# Side-chain replacements in a nanobody modelled against TnpV

The target was the transposon-encoded protein TnpV from Thomasclavelia cocleata, possibly a single domain of it. The site was a largely helical surface mixing charged and hydrophobic side chains.

Target sequence: MINKDNTNNKIQFEKIGDIYYPVFNDMQPSLGFYAKKRKEYLKKYYPHQYVQLLKDKQYKKRLFILNCYCEQLYQKRKEKILKRYTTISKTQLKNISTEIQMNTLNEYVYQTKEVIFDGKDFKISE

Starting nanobody sequence: QVQLVESGGGLVQAGGSLRLSCAASGIKVRAVAMAWYRQDPGKQRALVARIGQLGFTFYDDSVKGRFTISRDNAKNTVHLQMNSLKPEDTAVYYCNAFDLPRDTDYWGQGTQVTVSS

All structures and binding changes were computed, and none was checked by experiment. Residues were numbered sequentially along each chain, without an antibody numbering scheme. Each variant was built from and compared with the incumbent, the best design at that point. All replacements were in the nanobody.

## Glycine 52 to leucine, leucine 54 to glutamate, phenylalanine 98 to glutamine, aspartate 103 to serine

In CDR2, Gly52 grazed target Glu99, and Leu54 lay against target Thr98 and Glu99. In CDR3, Phe98 covered target Ile81 and Arg84, and Asp103 formed a salt bridge with target Lys80.

The incumbent was predicted to remain by far the better binder. The variant had no reliable pose. Placing an acid beside target Glu99 while removing a salt bridge may have contributed.

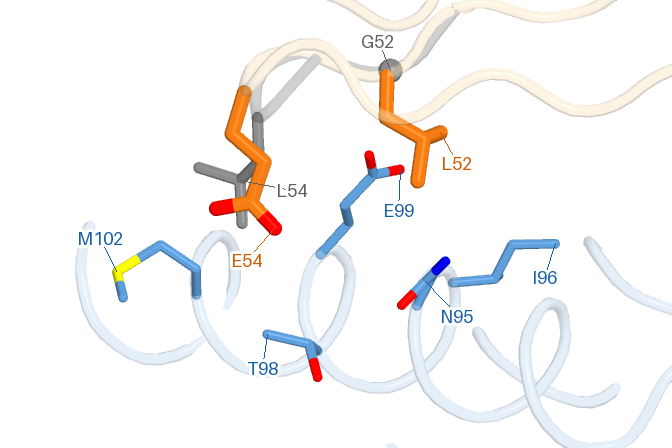
Leucine 54 to glutamate and glycine 52 to leucine, overlaid on the earlier pose near target Thr98 and Glu99, with old side chains gray, new ones orange and target residues blue. Only one of the repeated predictions is pictured each time, with dashes for its possible hydrogen bonds; a bond that most other predictions lack is treated as absent in the text.

## Phenylalanine 58 to methionine, phenylalanine 98 to tyrosine

Phe58 in CDR2 rested on target Tyr85 and Gln92, and Phe98 on target Ile81 and Arg84.

The modelled interaction was strongly favoured, and this variant became the incumbent. Met58 kept both partners, Tyr98 kept only target Arg84, and binder Arg50 gained packing against target Ile96. Flexible methionine may have fitted better, but the contacts did not explain so large a gain.

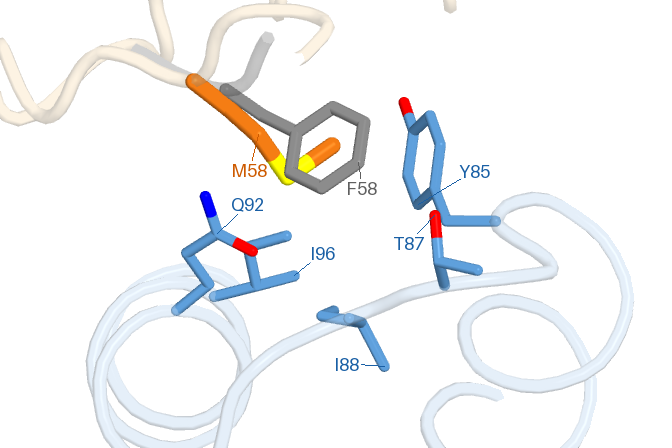
Phenylalanine 58 to methionine, near target Tyr85, Gln92 and Ile96.

## Asparagine 96 to arginine, tyrosine 98 to phenylalanine, leucine 100 to tyrosine, aspartate 103 to asparagine

Within CDR3, Asn96 brushed target Arg84 and Tyr98 leaned on it. Leu100 contacted target Arg77 and Ile100, and Asp103 paired with target Lys80.

The variant behaved in the model as a severely compromised binder, without a dependable pose. Adding positive charge and removing an acid probably suited this basic patch poorly.

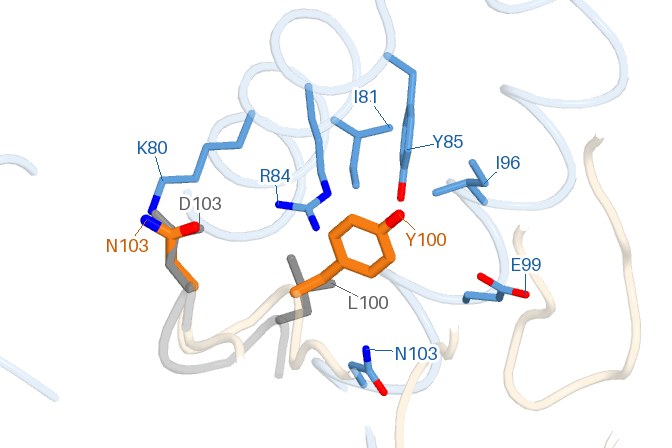
Leucine 100 to tyrosine and aspartate 103 to asparagine, overlaid on the earlier pose near target Lys80, Ile81 and Asn103.

## Arginine 50 to leucine, aspartate 105 to glutamate

Arg50 in CDR2 hydrogen-bonded to target Tyr85, packed against it and target Ile96, and formed a salt bridge with target Glu99. Asp105 in CDR3 paired with target Arg84.

The computed interface was plausibly far less stable, and its geometry was uncertain. Glutamate preserved the charge at 105, so losing arginine's polar contacts seemed the likelier cause.

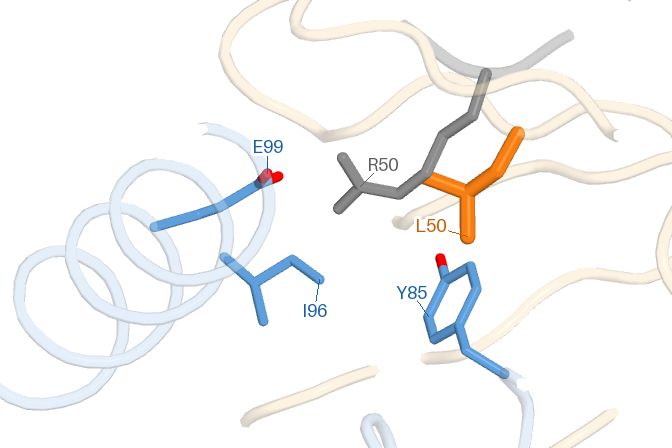
Arginine 50 to leucine, near target Tyr85, Ile96 and Glu99.

## Arginine 50 to asparagine, tyrosine 98 to lysine

Arg50 linked target Tyr85 and Glu99, while Tyr98 lay against target Arg84.

Predicted affinity sank far below the incumbent's, and no convincing pose emerged. Asparagine lacked arginine's reach and charge, and lysine may have repelled target Arg84.

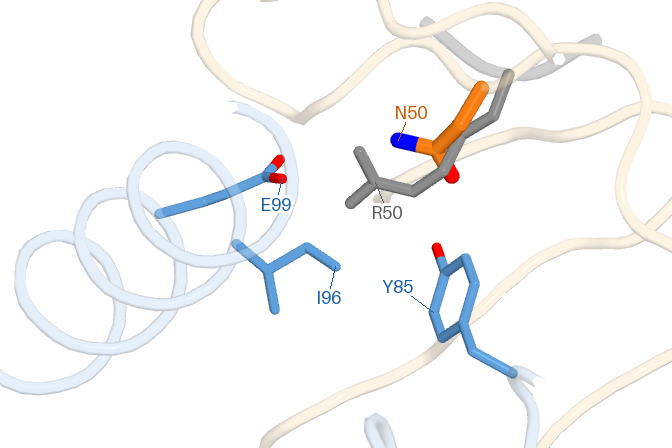
Arginine 50 to asparagine, near target Tyr85, Ile96 and Glu99.

## Leucine 54 to arginine, asparagine 96 to tyrosine, tyrosine 98 to asparagine, aspartate 103 to phenylalanine

Leu54 contacted target Thr98 and Glu99. Asn96 and Tyr98 adjoined target Arg84, and Asp103 paired with target Lys80.

The computed effect on binding was highly unfavourable. The variant could not be placed reliably, perhaps because it gave up both aromatic packing at 98 and a salt bridge.

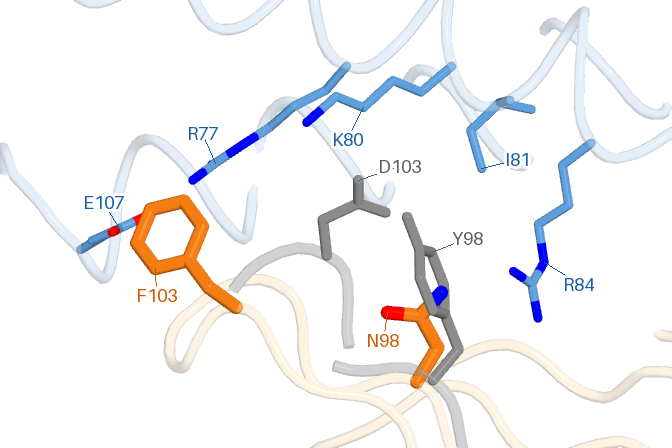
Aspartate 103 to phenylalanine and tyrosine 98 to asparagine, overlaid on the earlier pose near target Lys80, Ile81 and Arg84.

## Glutamine 53 to threonine, leucine 100 to isoleucine, proline 101 to serine, arginine 102 to lysine

Gln53 in CDR2 packed against target Glu99 and hydrogen-bonded to target Asn103. In CDR3, Leu100 contacted target Arg77 and Ile100, Pro101 skimmed target Arg77, Asn103 and Glu107, and Arg102 had no stable partner.

The variant was predicted to outperform the incumbent and replaced it. Binder Ile100 added target Ile81 and Asn103 to its packing, Ser101 hydrogen-bonded to target Glu107, and the binder's Leu54 backbone bonded to target Glu99. Thr53 only grazed target Glu99, and Lys102 remained free. The gains plausibly outweighed glutamine's lost hydrogen bond, although no replacement was isolated.

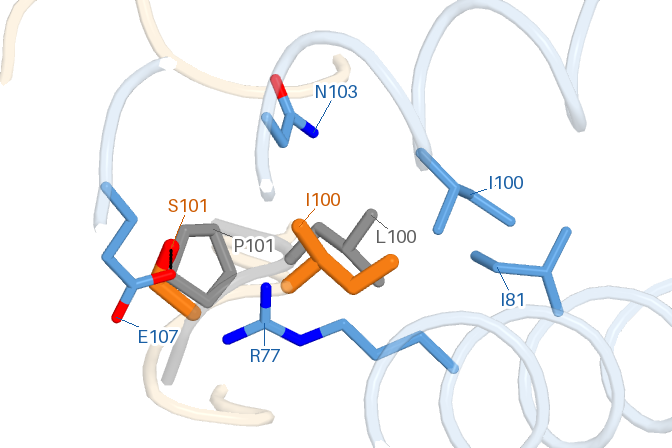
Leucine 100 to isoleucine and proline 101 to serine, near target Arg77, Ile81, Asn103 and Glu107.

## Glycine 55 to lysine, phenylalanine 56 to tyrosine, methionine 58 to glutamate, isoleucine 100 to arginine

In CDR2, Gly55 brushed target Glu99, Phe56 lay on target Asn95 and Glu99, and Met58 on target Tyr85 and Gln92. Binder Ile100 sat among target Arg77, Ile81, Ile100 and Asn103.

The modelled interaction was strongly disfavoured, with no trustworthy pose. Charges at the hydrophobic packing positions 58 and 100 were probably costly to bury.

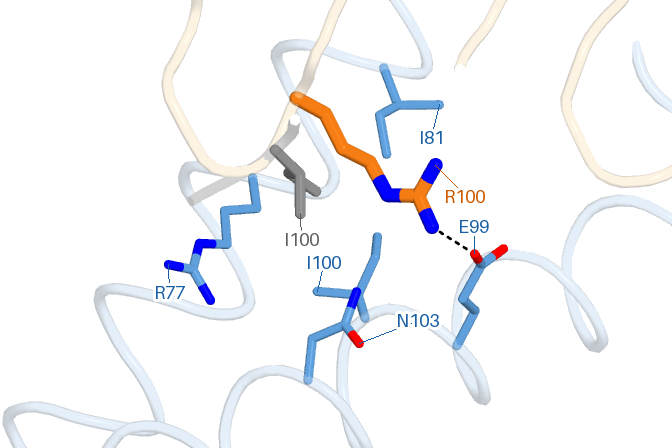
Isoleucine 100 to arginine, near target Arg77, Ile81 and Ile100.

## Alanine 31 to asparagine, threonine 104 to isoleucine

Neither Ala31 in CDR1 nor Thr104 in CDR3 touched the target consistently.

The variant behaved computationally much like the incumbent, which was retained. Neither new side chain found a lasting partner, consistent with both lying outside the interface.

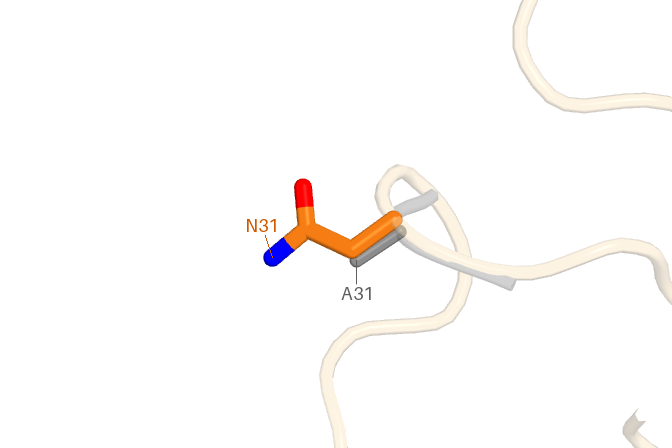
Alanine 31 to asparagine, with no target residue close enough to draw.

## Alanine 31 to asparagine, aspartate 99 to serine

Like Ala31, Asp99 in CDR3 had no persistent target contact.

The predicted interface was plausibly about as stable as before, and the incumbent stayed. Neither new residue engaged the target. The binder's Leu54 backbone lost its hydrogen bond to target Glu99, apparently at little cost.

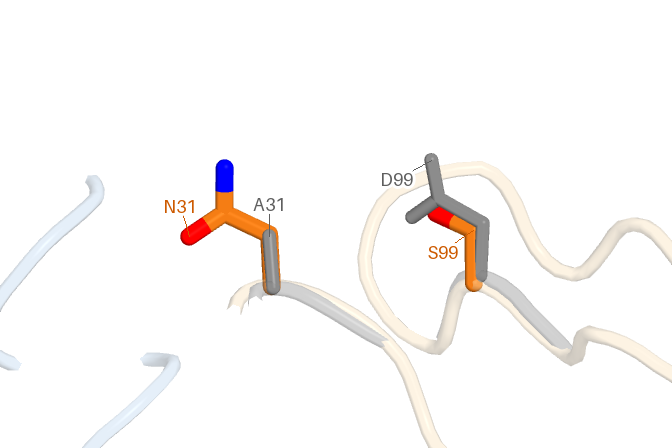
Alanine 31 to asparagine and aspartate 99 to serine, with no target residue close enough to draw.

## Leucine 54 to isoleucine, methionine 58 to valine

Leu54 packed against target Thr98, Glu99 and Met102, with a backbone hydrogen bond to Glu99. Met58 contacted target Tyr85 and Gln92.

Predicted affinity fell below the incumbent's. Ile54 lost target Met102 and the backbone bond, and Val58 lost target Tyr85. Side chains branched near the backbone apparently lacked the necessary reach.

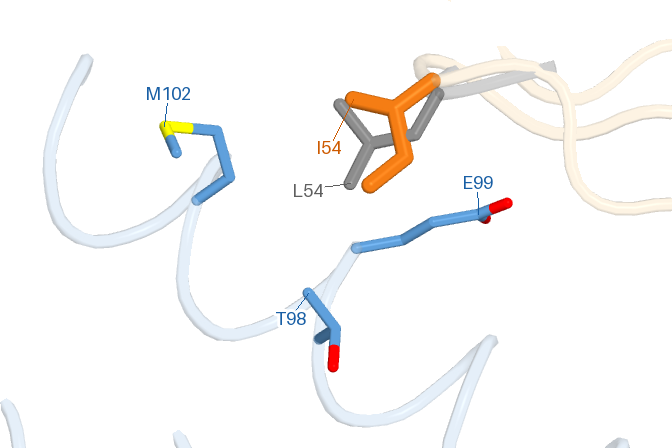
Leucine 54 to isoleucine, near target Thr98, Glu99 and Met102.

## Alanine 33 to valine, aspartate 99 to serine

Neither Ala33 in CDR1 nor Asp99 held a steady contact with the target.

The computed effect on binding was favourable, and the variant became the incumbent. Val33 lightly touched target Glu99, while Ser99 had no partner. Hydrogen bonds from the binder's Leu54 backbone to target Glu99 and from binder Asn96 to target Arg84 disappeared. Ser99 had appeared in a neutral variant, making valine the likelier contributor, but the contacts did not account for the gain.

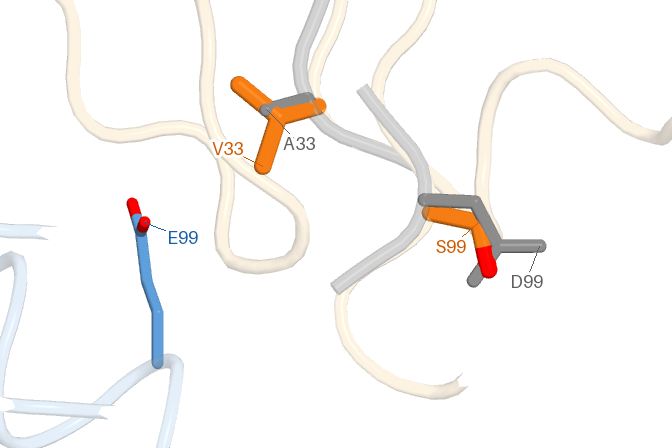
Alanine 33 to valine and aspartate 99 to serine, with target Glu99.

## Threonine 53 to asparagine, leucine 54 to histidine, tyrosine 98 to glutamine, serine 101 to aspartate

Thr53 grazed target Glu99, and Leu54 covered target Thr98, Glu99 and Met102. Tyr98 now contacted both target Ile81 and Arg84, and Ser101 hydrogen-bonded to target Asn103 and Glu107.

The incumbent was expected to bind far better. Asn53 and His54 hydrogen-bonded to target Asn103, and binder Tyr37, Phe56 and Tyr59 gained contacts. However, His54 kept only target Met102 for packing, binder Gln98 and Ile100 both lost target Ile81, and Asp101 formed neither of serine's bonds. The new polar contacts apparently could not offset lost packing and an acid near target Glu107.

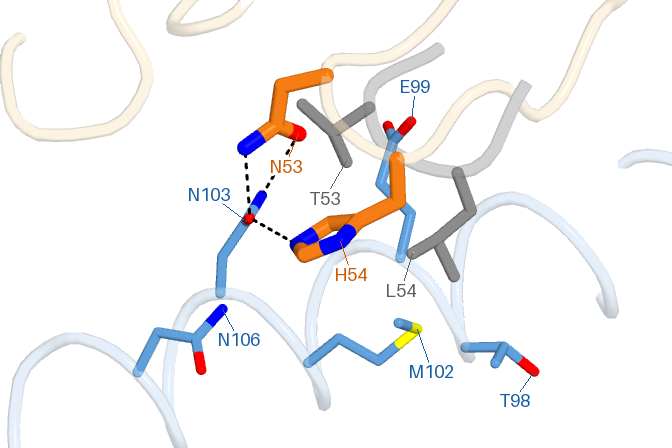
Leucine 54 to histidine and threonine 53 to asparagine, near target Glu99, Met102 and Asn103.

## Threonine 53 to methionine, phenylalanine 56 to tyrosine, methionine 58 to valine, aspartate 103 to serine

Thr53 brushed target Glu99, Phe56 contacted target Asn95 and Glu99, Met58 lay on target Tyr85 and Gln92, and Asp103 paired with target Lys80.

The predicted interaction was heavily disfavoured, and the pose was indeterminate. Shortening position 58 and removing the salt bridge were plausible causes.

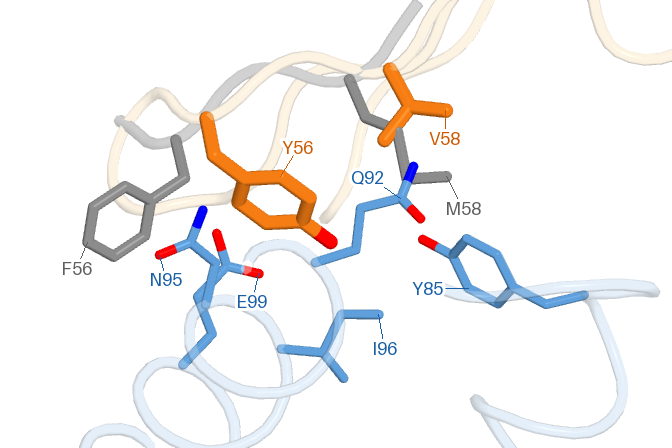
Phenylalanine 56 to tyrosine and methionine 58 to valine, near target Tyr85, Gln92, Asn95 and Glu99.

## Arginine 50 to lysine, tyrosine 98 to asparagine

Arg50 engaged target Tyr85 and Glu99, and Tyr98 covered target Ile81 and Arg84.

The variant was modelled as a much weaker binder, lacking a credible pose. Lysine kept the charge but not arginine's flat, multiply hydrogen-bonding tip. Losing the ring at 98 could equally have been responsible.

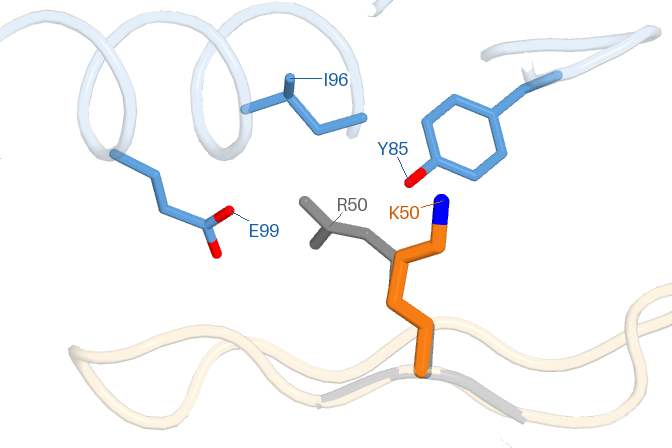
Arginine 50 to lysine, overlaid on the earlier pose near target Tyr85, Ile96 and Glu99.

## Arginine 50 to lysine, leucine 54 to tyrosine, phenylalanine 56 to leucine, aspartate 105 to serine

Arg50, Leu54 and Phe56 surrounded target Glu99, and Asp105 paired with target Arg84.

The computed interface was plausibly much less stable, with no well-defined pose. Reshaping the cluster around target Glu99 while removing a salt bridge probably disturbed both regions.

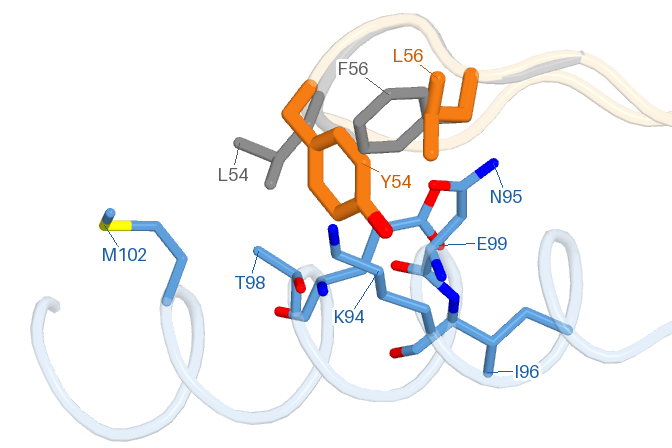
Leucine 54 to tyrosine and phenylalanine 56 to leucine, overlaid on the earlier pose near target Asn95, Thr98, Glu99 and Met102.

## The final design and the target's preferences

The best design carried Val33, Thr53, Met58, Tyr98, Ser99, Ile100, Ser101 and Lys102. It was predicted to bind far better than the starting nanobody, through a confidently modelled interface.

Final sequence: QVQLVESGGGLVQAGGSLRLSCAASGIKVRAVVMAWYRQDPGKQRALVARIGTLGFTMYDDSVKGRFTISRDNAKNTVHLQMNSLKPEDTAVYYCNAYSISKDTDYWGQGTQVTVSS

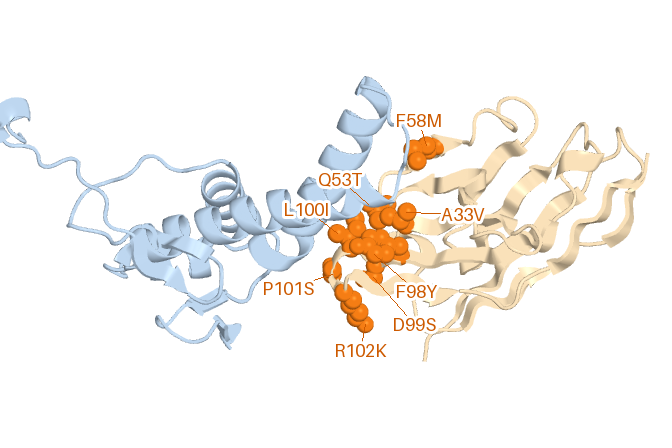
The final complex, with the target pale blue, the nanobody pale orange and side chains differing from the start as orange spheres.

Because replacements always came in groups, preferences at single positions remained inferences. The predictions favoured binder Arg50 linking target Tyr85 and Glu99, with framework Leu47 and a long, flexible Met58 also against Tyr85. Binder Leu54 and Phe56 supplied hydrophobic packing along the target helix from Asn95 to Met102.

In CDR3, the predictions favoured an aromatic residue at 98 over target Ile81 and Arg84, isoleucine at 100 against target Arg77 and Ile81, and a small hydrogen-bonding residue at 101 for target Asn103 and Glu107. Aspartates at 103 and 105 complemented target Lys80 and Arg84.

The predictions argued against replacing binder Arg50, removing either aspartate, shortening position 58, or exchanging the packing residues at 54, 58, 98 and 100 for charged or small polar side chains.